Tuning a nanobody against a Neptunomonas SPOR domain protein

The target, a SPOR domain-containing protein from Neptunomonas: MEPVKVAASGPASKWLKEDQLLAWPAKGYTLQLLGARSEQSVAQFMAGLNNRDKLYYFRTVYKGAPWHVVVYGQYSDRTAANRAVSTLPEELKRLKPWARSIRGVQLDIKKK

The starting nanobody: QVQLVESGGGLVQPGGSLRLSCAASGFIEYIILQSWVRQAPGEGFEWVSSISLSGNTTDGDSAKGRFTTSRDDAKNTLYLQMSNLQPEDTGVYYCATLFANRGGEIQSSWGQGTQVTVSS

The site combines two target helices with a strand. The nanobody's CDR1 and CDR2 loops lie against the helices, one carrying Ser41, Gln44, Phe45 and Gly48, the other Glu91, Arg94 and Leu95. CDR3 touches the first helix and runs along the target strand at Gly35, near Arg37 and Trp67. Residues are numbered sequentially along each chain, not by an antibody scheme.

All structures and outcomes here are computed predictions, with no binding measured. Each variant is made from the working design, the best one so far, and compared with it.

1. Q: What does mutating Thr58 to Tyr in CDR2 do? A: It is predicted to impair binding. Threonine rests against target Gly48 and Leu49 and hydrogen bonds to the Gly48 backbone. With tyrosine the nanobody cannot be placed reliably, perhaps because a large ring does not fit so close to the target's main chain. Thr58 stays.

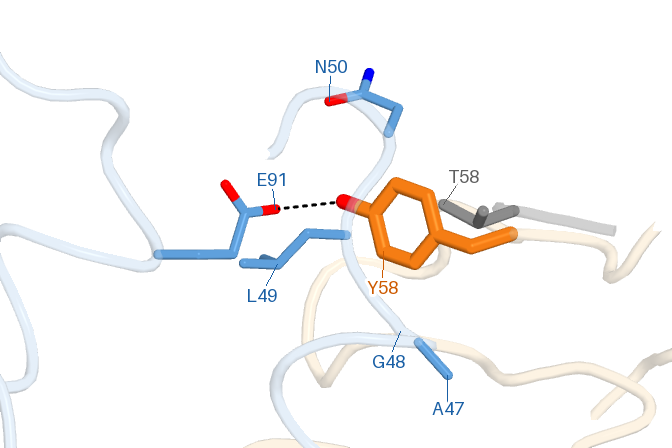
Thr58 to Tyr near target Gly48, Leu49 and Asn50, with the old side chain in gray, the new one in orange and target residues in blue. The close-ups each come from a single predicted structure, whose polar contacts are dashed; some don't hold up in repeat predictions, and the text doesn't count them.

2. Q: How does Asn101 to Arg in CDR3 fare? A: The modelled interaction gets much stronger. Neither side chain has a consistent target contact, so nothing local explains the gain. Elsewhere, binder Ile32 now meets target Arg94, binder Leu53 reaches target Glu90, and the binder's Ser54 backbone hydrogen bonds to target Glu91, which suggests an indirect effect on how the loops sit. Arg101 enters the working design.

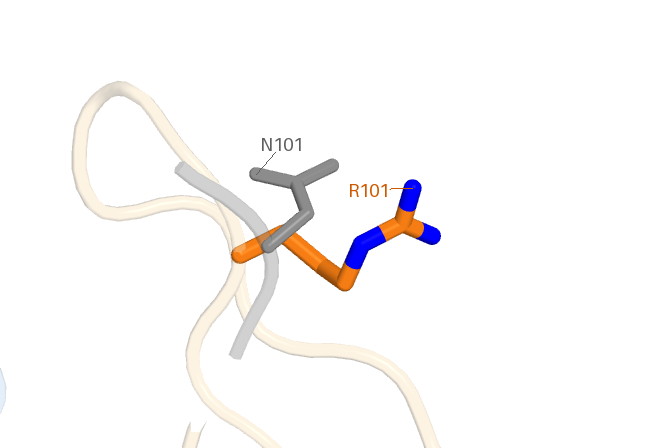
Asn101 to Arg, with no target residue near enough to draw.

3. Q: What about Tyr30 to Phe in CDR1? A: Predicted binding is about the same. Either ring only grazes target Arg94, so the tyrosine hydroxyl seems to add little in this design. Tyr30 is kept.

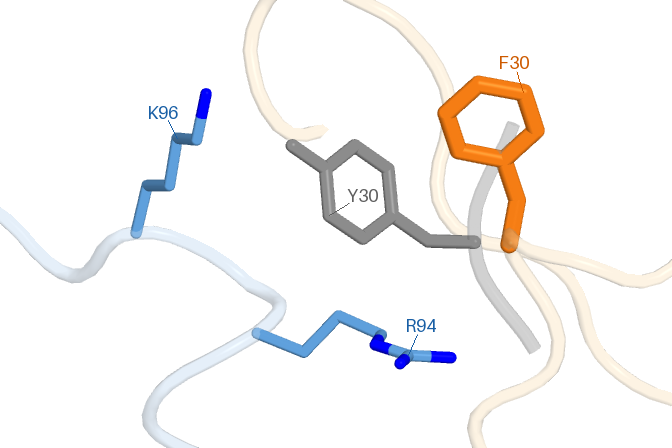
Tyr30 to Phe beside target Arg94 and Lys96.

4. Q: What happens with Leu98 to Tyr and Glu105 to Phe, both in CDR3? A: The pair is expected to hurt badly. Leucine sits against target Ser41, Gln44 and Phe45, while glutamate lies on target Trp67 and forms a salt bridge with Arg37. The variant has no dependable binding pose. Added bulk at 98 and lost charge at 105 are both plausible causes, and neither mutation is kept.

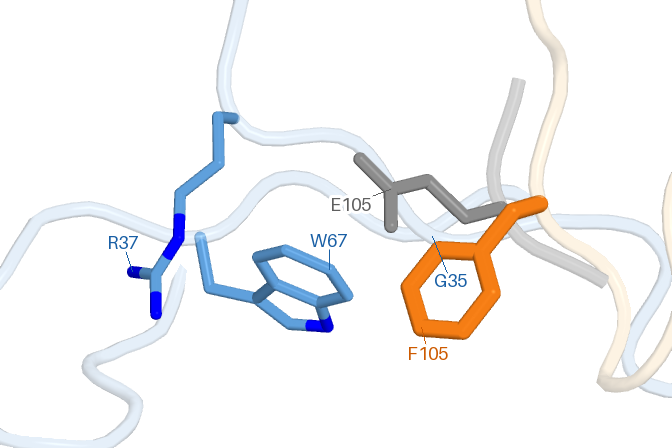
Glu105 to Phe with target Gly35, Arg37 and Trp67.

5. Q: What is the effect of Ser52 to Thr in CDR2? A: It is predicted to improve binding. Both residues touch target Glu91, so the contacts do not show why. Threonine keeps the hydroxyl and adds a methyl group, which may fill a little space or steady the loop. Thr52 is carried forward.

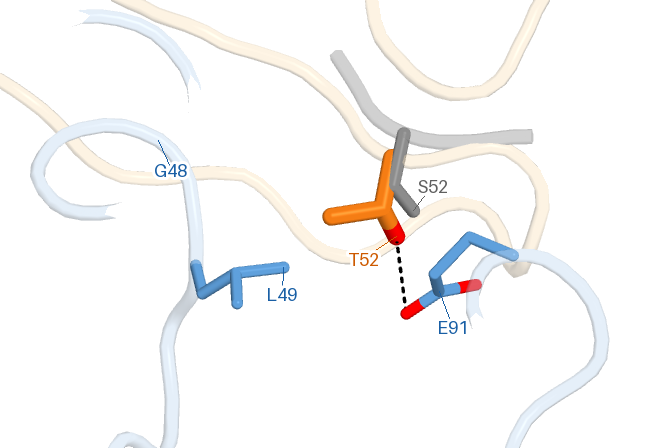
Ser52 to Thr near target Gly48, Leu49 and Glu91.

6. Q: And Gln107 to Asp in CDR3? A: The modelled interaction is essentially unchanged. Old and new side chains alike just brush target Ser41, which may be why a negative charge is tolerated. Hydrogen bonds to target Arg94 and Gln44 drop out elsewhere, while binder Thr58 gains contact with target Gly48. The working design retains Gln107.

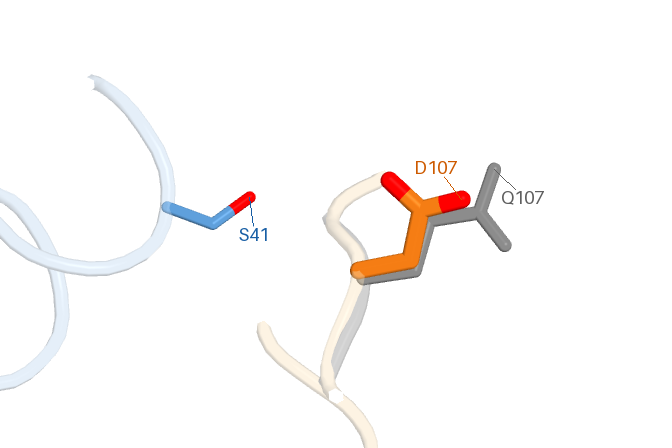
Gln107 to Asp next to target Ser41.

7. Q: What comes of Ile32 to Arg in CDR1 with Leu98 to Thr in CDR3? A: Together they are predicted to impair binding severely. Isoleucine contacts target Phe45, Arg94 and Leu95, and leucine also leans on Phe45. No reliable pose emerges for the variant. Putting a charge and a small polar group against this greasy patch probably costs hydrophobic contact, though the two effects cannot be separated. Both mutations are dropped.

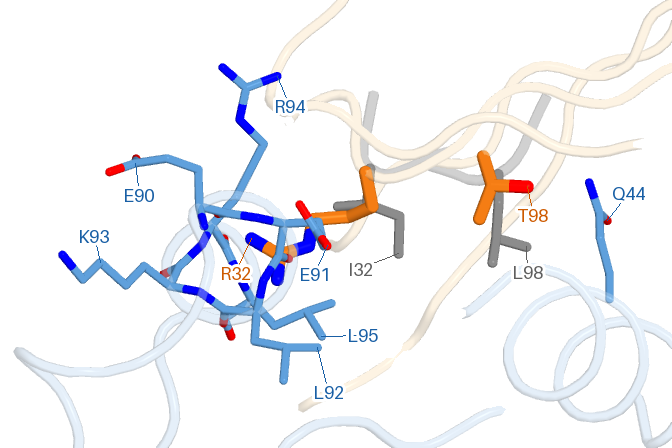
Ile32 to Arg and Leu98 to Thr, overlaid on the earlier design's pose, with target Gln44, Glu91, Arg94 and Leu95.

8. Q: How does Ile106 to Tyr in CDR3 turn out? A: The modelled interaction gets much weaker. Isoleucine nestles among target Leu34, Ala36 and Ser41, its backbone hydrogen bonded to that of Gly35. Tyrosine keeps that bond and Leu34 but trades Ala36 and Ser41 for Leu95, whose backbone it also bonds to. Binder Gly104 loses its bond to target Gly35, and CDR1 loses backbone bonds to target Arg94, as if the longer side chain shifts the loops. Ile106 stays.

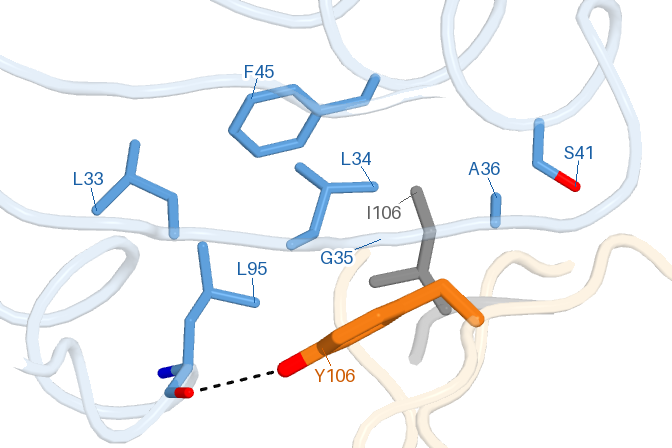
Ile106 to Tyr among target Leu34, Gly35, Ala36, Ser41 and Leu95.

9. Q: What do Ser54 to Arg in CDR2 and Leu98 to Phe in CDR3 do together? A: They are expected to hurt a great deal. Serine hydrogen bonds to target Glu91 through both backbone and side chain, whereas arginine merely skims target Glu90, despite the opposite charges. Phenylalanine keeps leucine's partners, but nearby hydrogen bonds to target Gln44 and Gly48 disappear even as some packing is added. Either mutation could be responsible, and neither is kept.

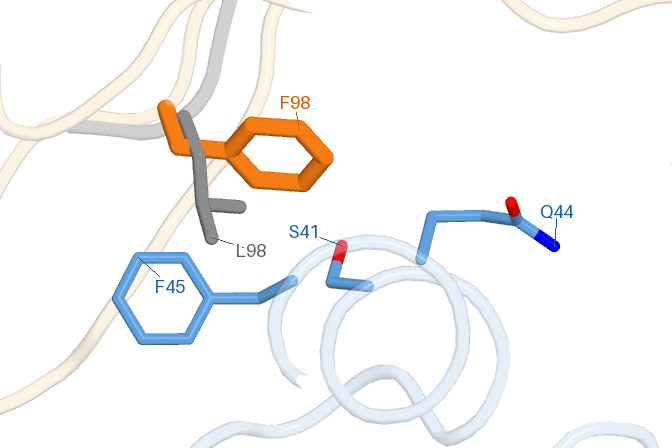
Leu98 to Phe against target Ser41, Gln44 and Phe45.

10. Q: What about Ile28 to Val and Leu33 to Tyr, both in CDR1? A: Predicted binding is sharply impaired. Isoleucine hardly reaches target Arg94, while leucine lies on target Phe45 and Gly48. The variant's placement is uncertain. Tyrosine crowding the helix is a reasonable guess, but the valine cannot be ruled out. The working design is unchanged.

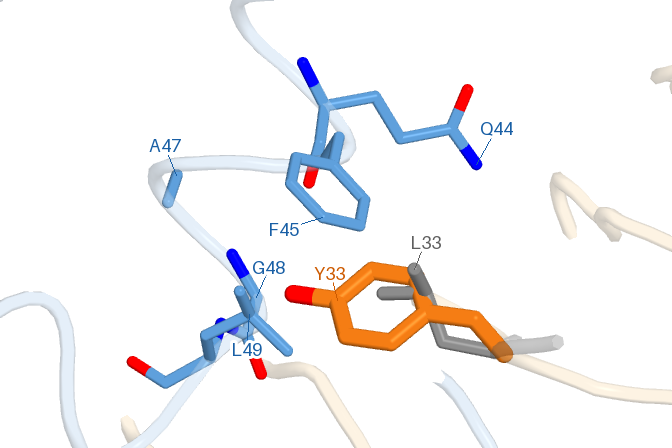
Leu33 to Tyr, overlaid on the earlier design's pose, with target Gln44, Phe45 and Gly48.

11. Q: How do Ile32 to Thr in CDR1 and Thr52 to Ile in CDR2 fare? A: This swap makes the modelled interaction far weaker. At 32, threonine holds on to target Leu95 but loses Phe45 and Arg94. At 52, isoleucine still touches target Glu91 but has no hydroxyl to offer its carboxylate. Each position may now have a polarity that suits its surroundings poorly, and both mutations are discarded.

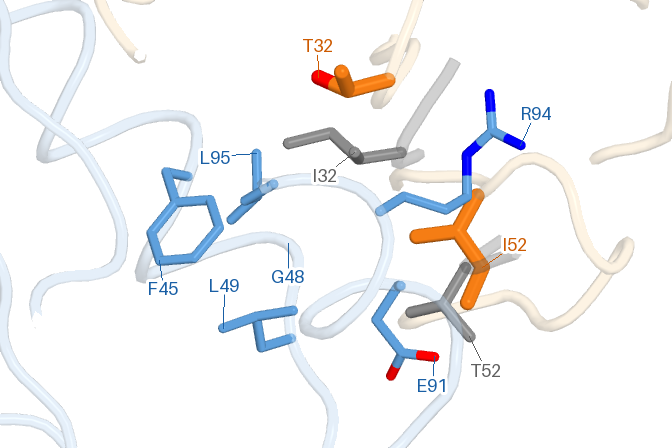
Ile32 to Thr and Thr52 to Ile with target Phe45, Glu91, Arg94 and Leu95.

12. Q: What does Glu105 to Asn in CDR3 do? A: It is expected to hurt. Glutamate's salt bridge to target Arg37 and its packing against Arg37 and Trp67 give way to faint contact with Gly35 and Trp67. The shorter, neutral asparagine apparently lacks the reach and charge this spot favors, so Glu105 remains.

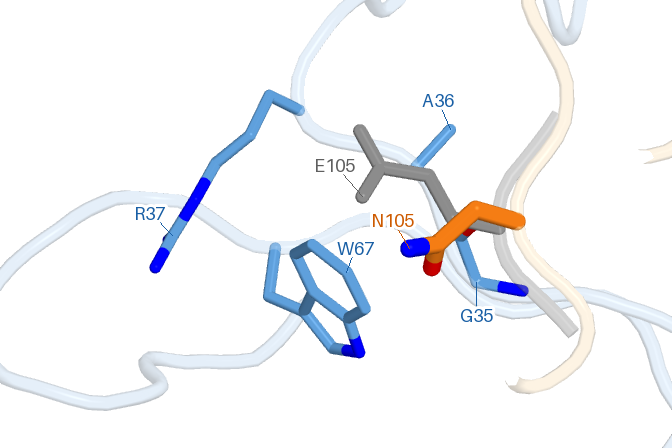
Glu105 to Asn near target Gly35, Arg37 and Trp67.

13. Q: What follows from Asn56 to Thr in CDR2 plus Ile106 to Trp in CDR3? A: The combination is predicted to impair binding heavily. Asparagine touches target Asn50 and isoleucine fits beside the target strand, but the variant yields no trustworthy pose for comparison. Tryptophan's bulk is a likely factor, given the tyrosine result at 106, although this pair does not isolate it. Neither mutation goes forward.

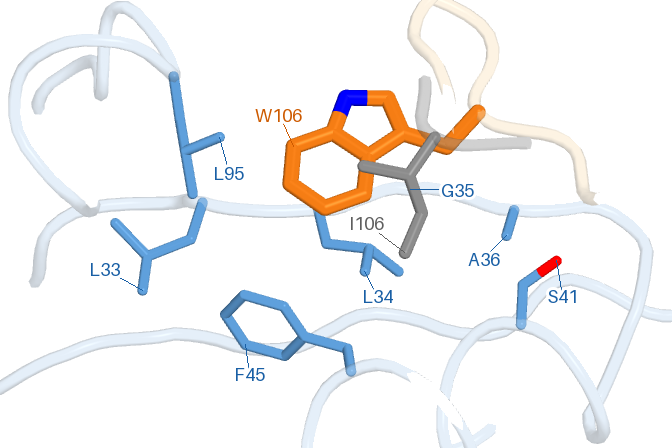
Ile106 to Trp with target Leu34, Gly35, Ala36 and Leu95.

14. Q: What about Glu29 to Ser in CDR1 with Leu53 to Phe in CDR2? A: The pair is expected to help. Position 29 gives up its backbone hydrogen bond to target Arg94, while neighboring binder Tyr30 settles against that arginine and bonds to its backbone. Phenylalanine meets target Glu90, Glu91 and Arg94 as leucine does, perhaps covering their carbon stems more fully. Binder Ser35 also gains packing with target Gln44. The credit cannot be divided, and both mutations join the working design.

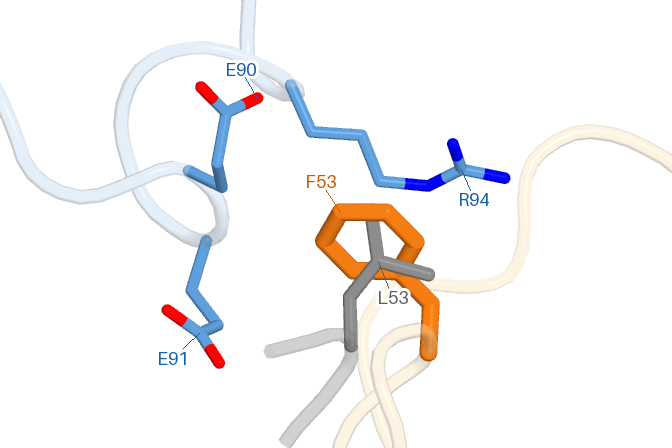
Leu53 to Phe against target Glu90, Glu91 and Arg94.

15. Q: What is the effect of Leu98 to Ile in CDR3? A: The modelled interaction gets weaker. Isoleucine keeps target Gln44 and Phe45 but misses Ser41, and binder Thr52 and Asn56 lose hydrogen bonds to target Glu91. Leucine and isoleucine are the same size, so where the side chain branches appears to matter. Leu98 stays.

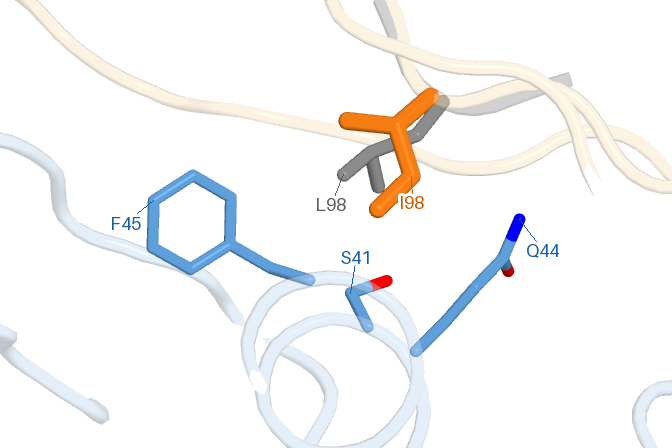
Leu98 to Ile beside target Ser41, Gln44 and Phe45.

16. Q: And Phe53 to Tyr in CDR2? A: It is expected to make little difference. Tyrosine retains target Arg94 while losing Glu90 and Glu91, which suggests that an aromatic ring here need not touch those glutamates. With no clear gain, Phe53 is kept.

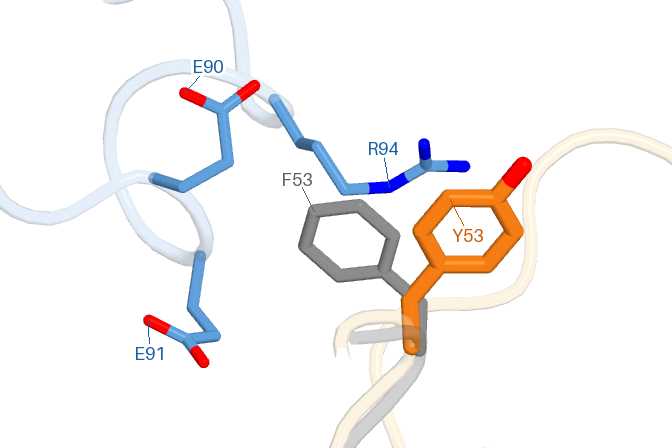
Phe53 to Tyr with target Glu90, Glu91 and Arg94.

17. Q: How does Phe53 to Trp in CDR2 combine with Leu98 to Ile in CDR3? A: The two are predicted to impair binding. Tryptophan contacts target Glu91 and Arg94 but loses Glu90, and isoleucine again misses target Ser41. Since Leu98 to Ile is unfavorable alone, the tryptophan need not be at fault. Neither is adopted.

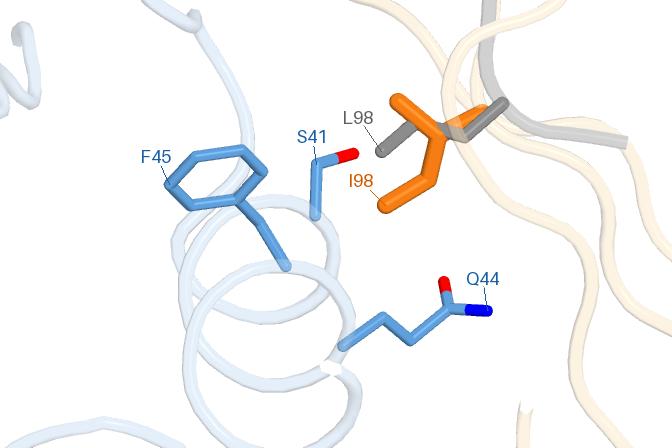
Leu98 to Ile in this variant, near target Ser41, Gln44 and Phe45.

18. Q: What happens with Ile106 to Phe in CDR3? A: The modelled interaction becomes far weaker. Like tyrosine, phenylalanine keeps target Leu34 and the backbone bond to Gly35, but leaves Ala36 and Ser41 for Leu95. The salt bridge from binder Glu105 to target Arg37 also breaks. This points to the ring itself, with or without a hydroxyl, as the poor fit. Ile106 is retained.

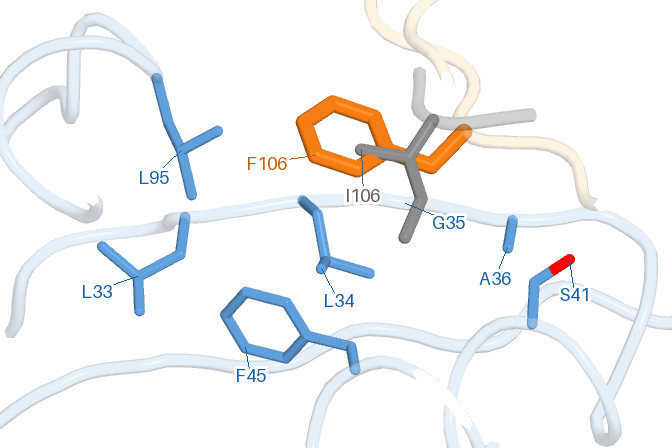
Ile106 to Phe among target Leu34, Gly35, Ala36, Ser41 and Leu95.

19. Q: What does Ser35 to Gln in CDR1 do? A: It is expected to hurt. Serine touches and hydrogen bonds to target Gln44, and glutamine does both while adding a bond to that residue's backbone. However, binder Leu33 and Ala96 lose their contacts with Gln44, and binder Thr58 loses its bond to target Gly48. The longer side chain seems to gain its bond at its neighbors' expense, and Ser35 stays.

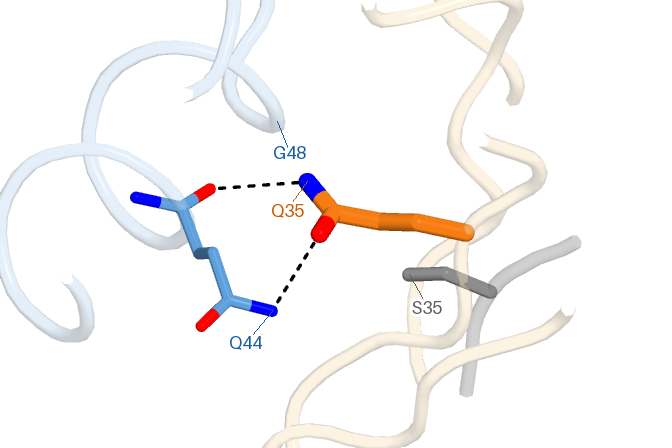
Ser35 to Gln with target Gln44 and Gly48.

The best design overall is variant 14, which carries Glu29 to Ser, Ser52 to Thr, Leu53 to Phe and Asn101 to Arg. It is predicted to bind much better than the starting nanobody, and its interface is modelled with confidence.

Its sequence: QVQLVESGGGLVQPGGSLRLSCAASGFISYIILQSWVRQAPGEGFEWVSSITFSGNTTDGDSAKGRFTTSRDDAKNTLYLQMSNLQPEDTGVYYCATLFARRGGEIQSSWGQGTQVTVSS

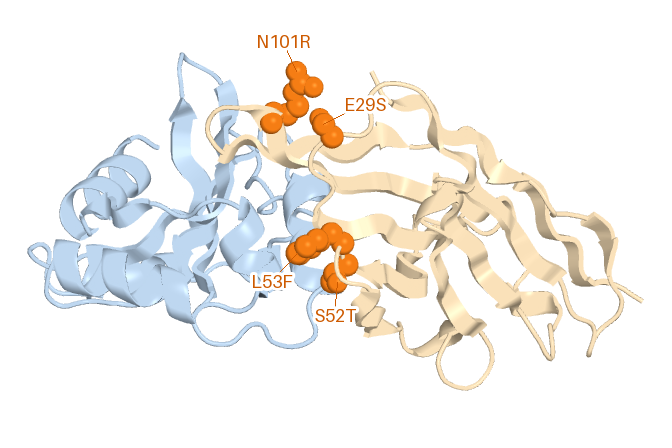
The whole final complex, with the target in pale blue, the nanobody in pale orange and side chains that differ from the start as orange spheres.

So what does this target want? At the core, the predictions favor medium-sized aliphatic side chains: binder Ile32 on target Phe45 and Leu95, binder Leu98 on target Ser41, Gln44 and Phe45, and binder Ile106 against target Leu34 and Ala36. Alongside them, the backbone at binder positions 104 and 106 pairs with target Gly35, and a long acidic side chain at 105 reaches target Arg37.

Around that core, they favor small hydroxyl-bearing residues on the binder: Ser35 for target Gln44, Thr52 and probably Ser54 for target Glu91, and Thr58 for the target's Gly48 backbone. Phenylalanine or tyrosine is accommodated at binder position 53, over target Arg94. Arginine is strongly preferred to asparagine at 101, although no direct contact accounts for it.

The predictions argue against aromatic rings at binder positions 106 and 58, a longer side chain at 35, a neutral one at 105, and even the change to isoleucine at 98. Polar residues at 32 and rings at 33 or 98 also look unfavorable, though that evidence comes only from paired mutations.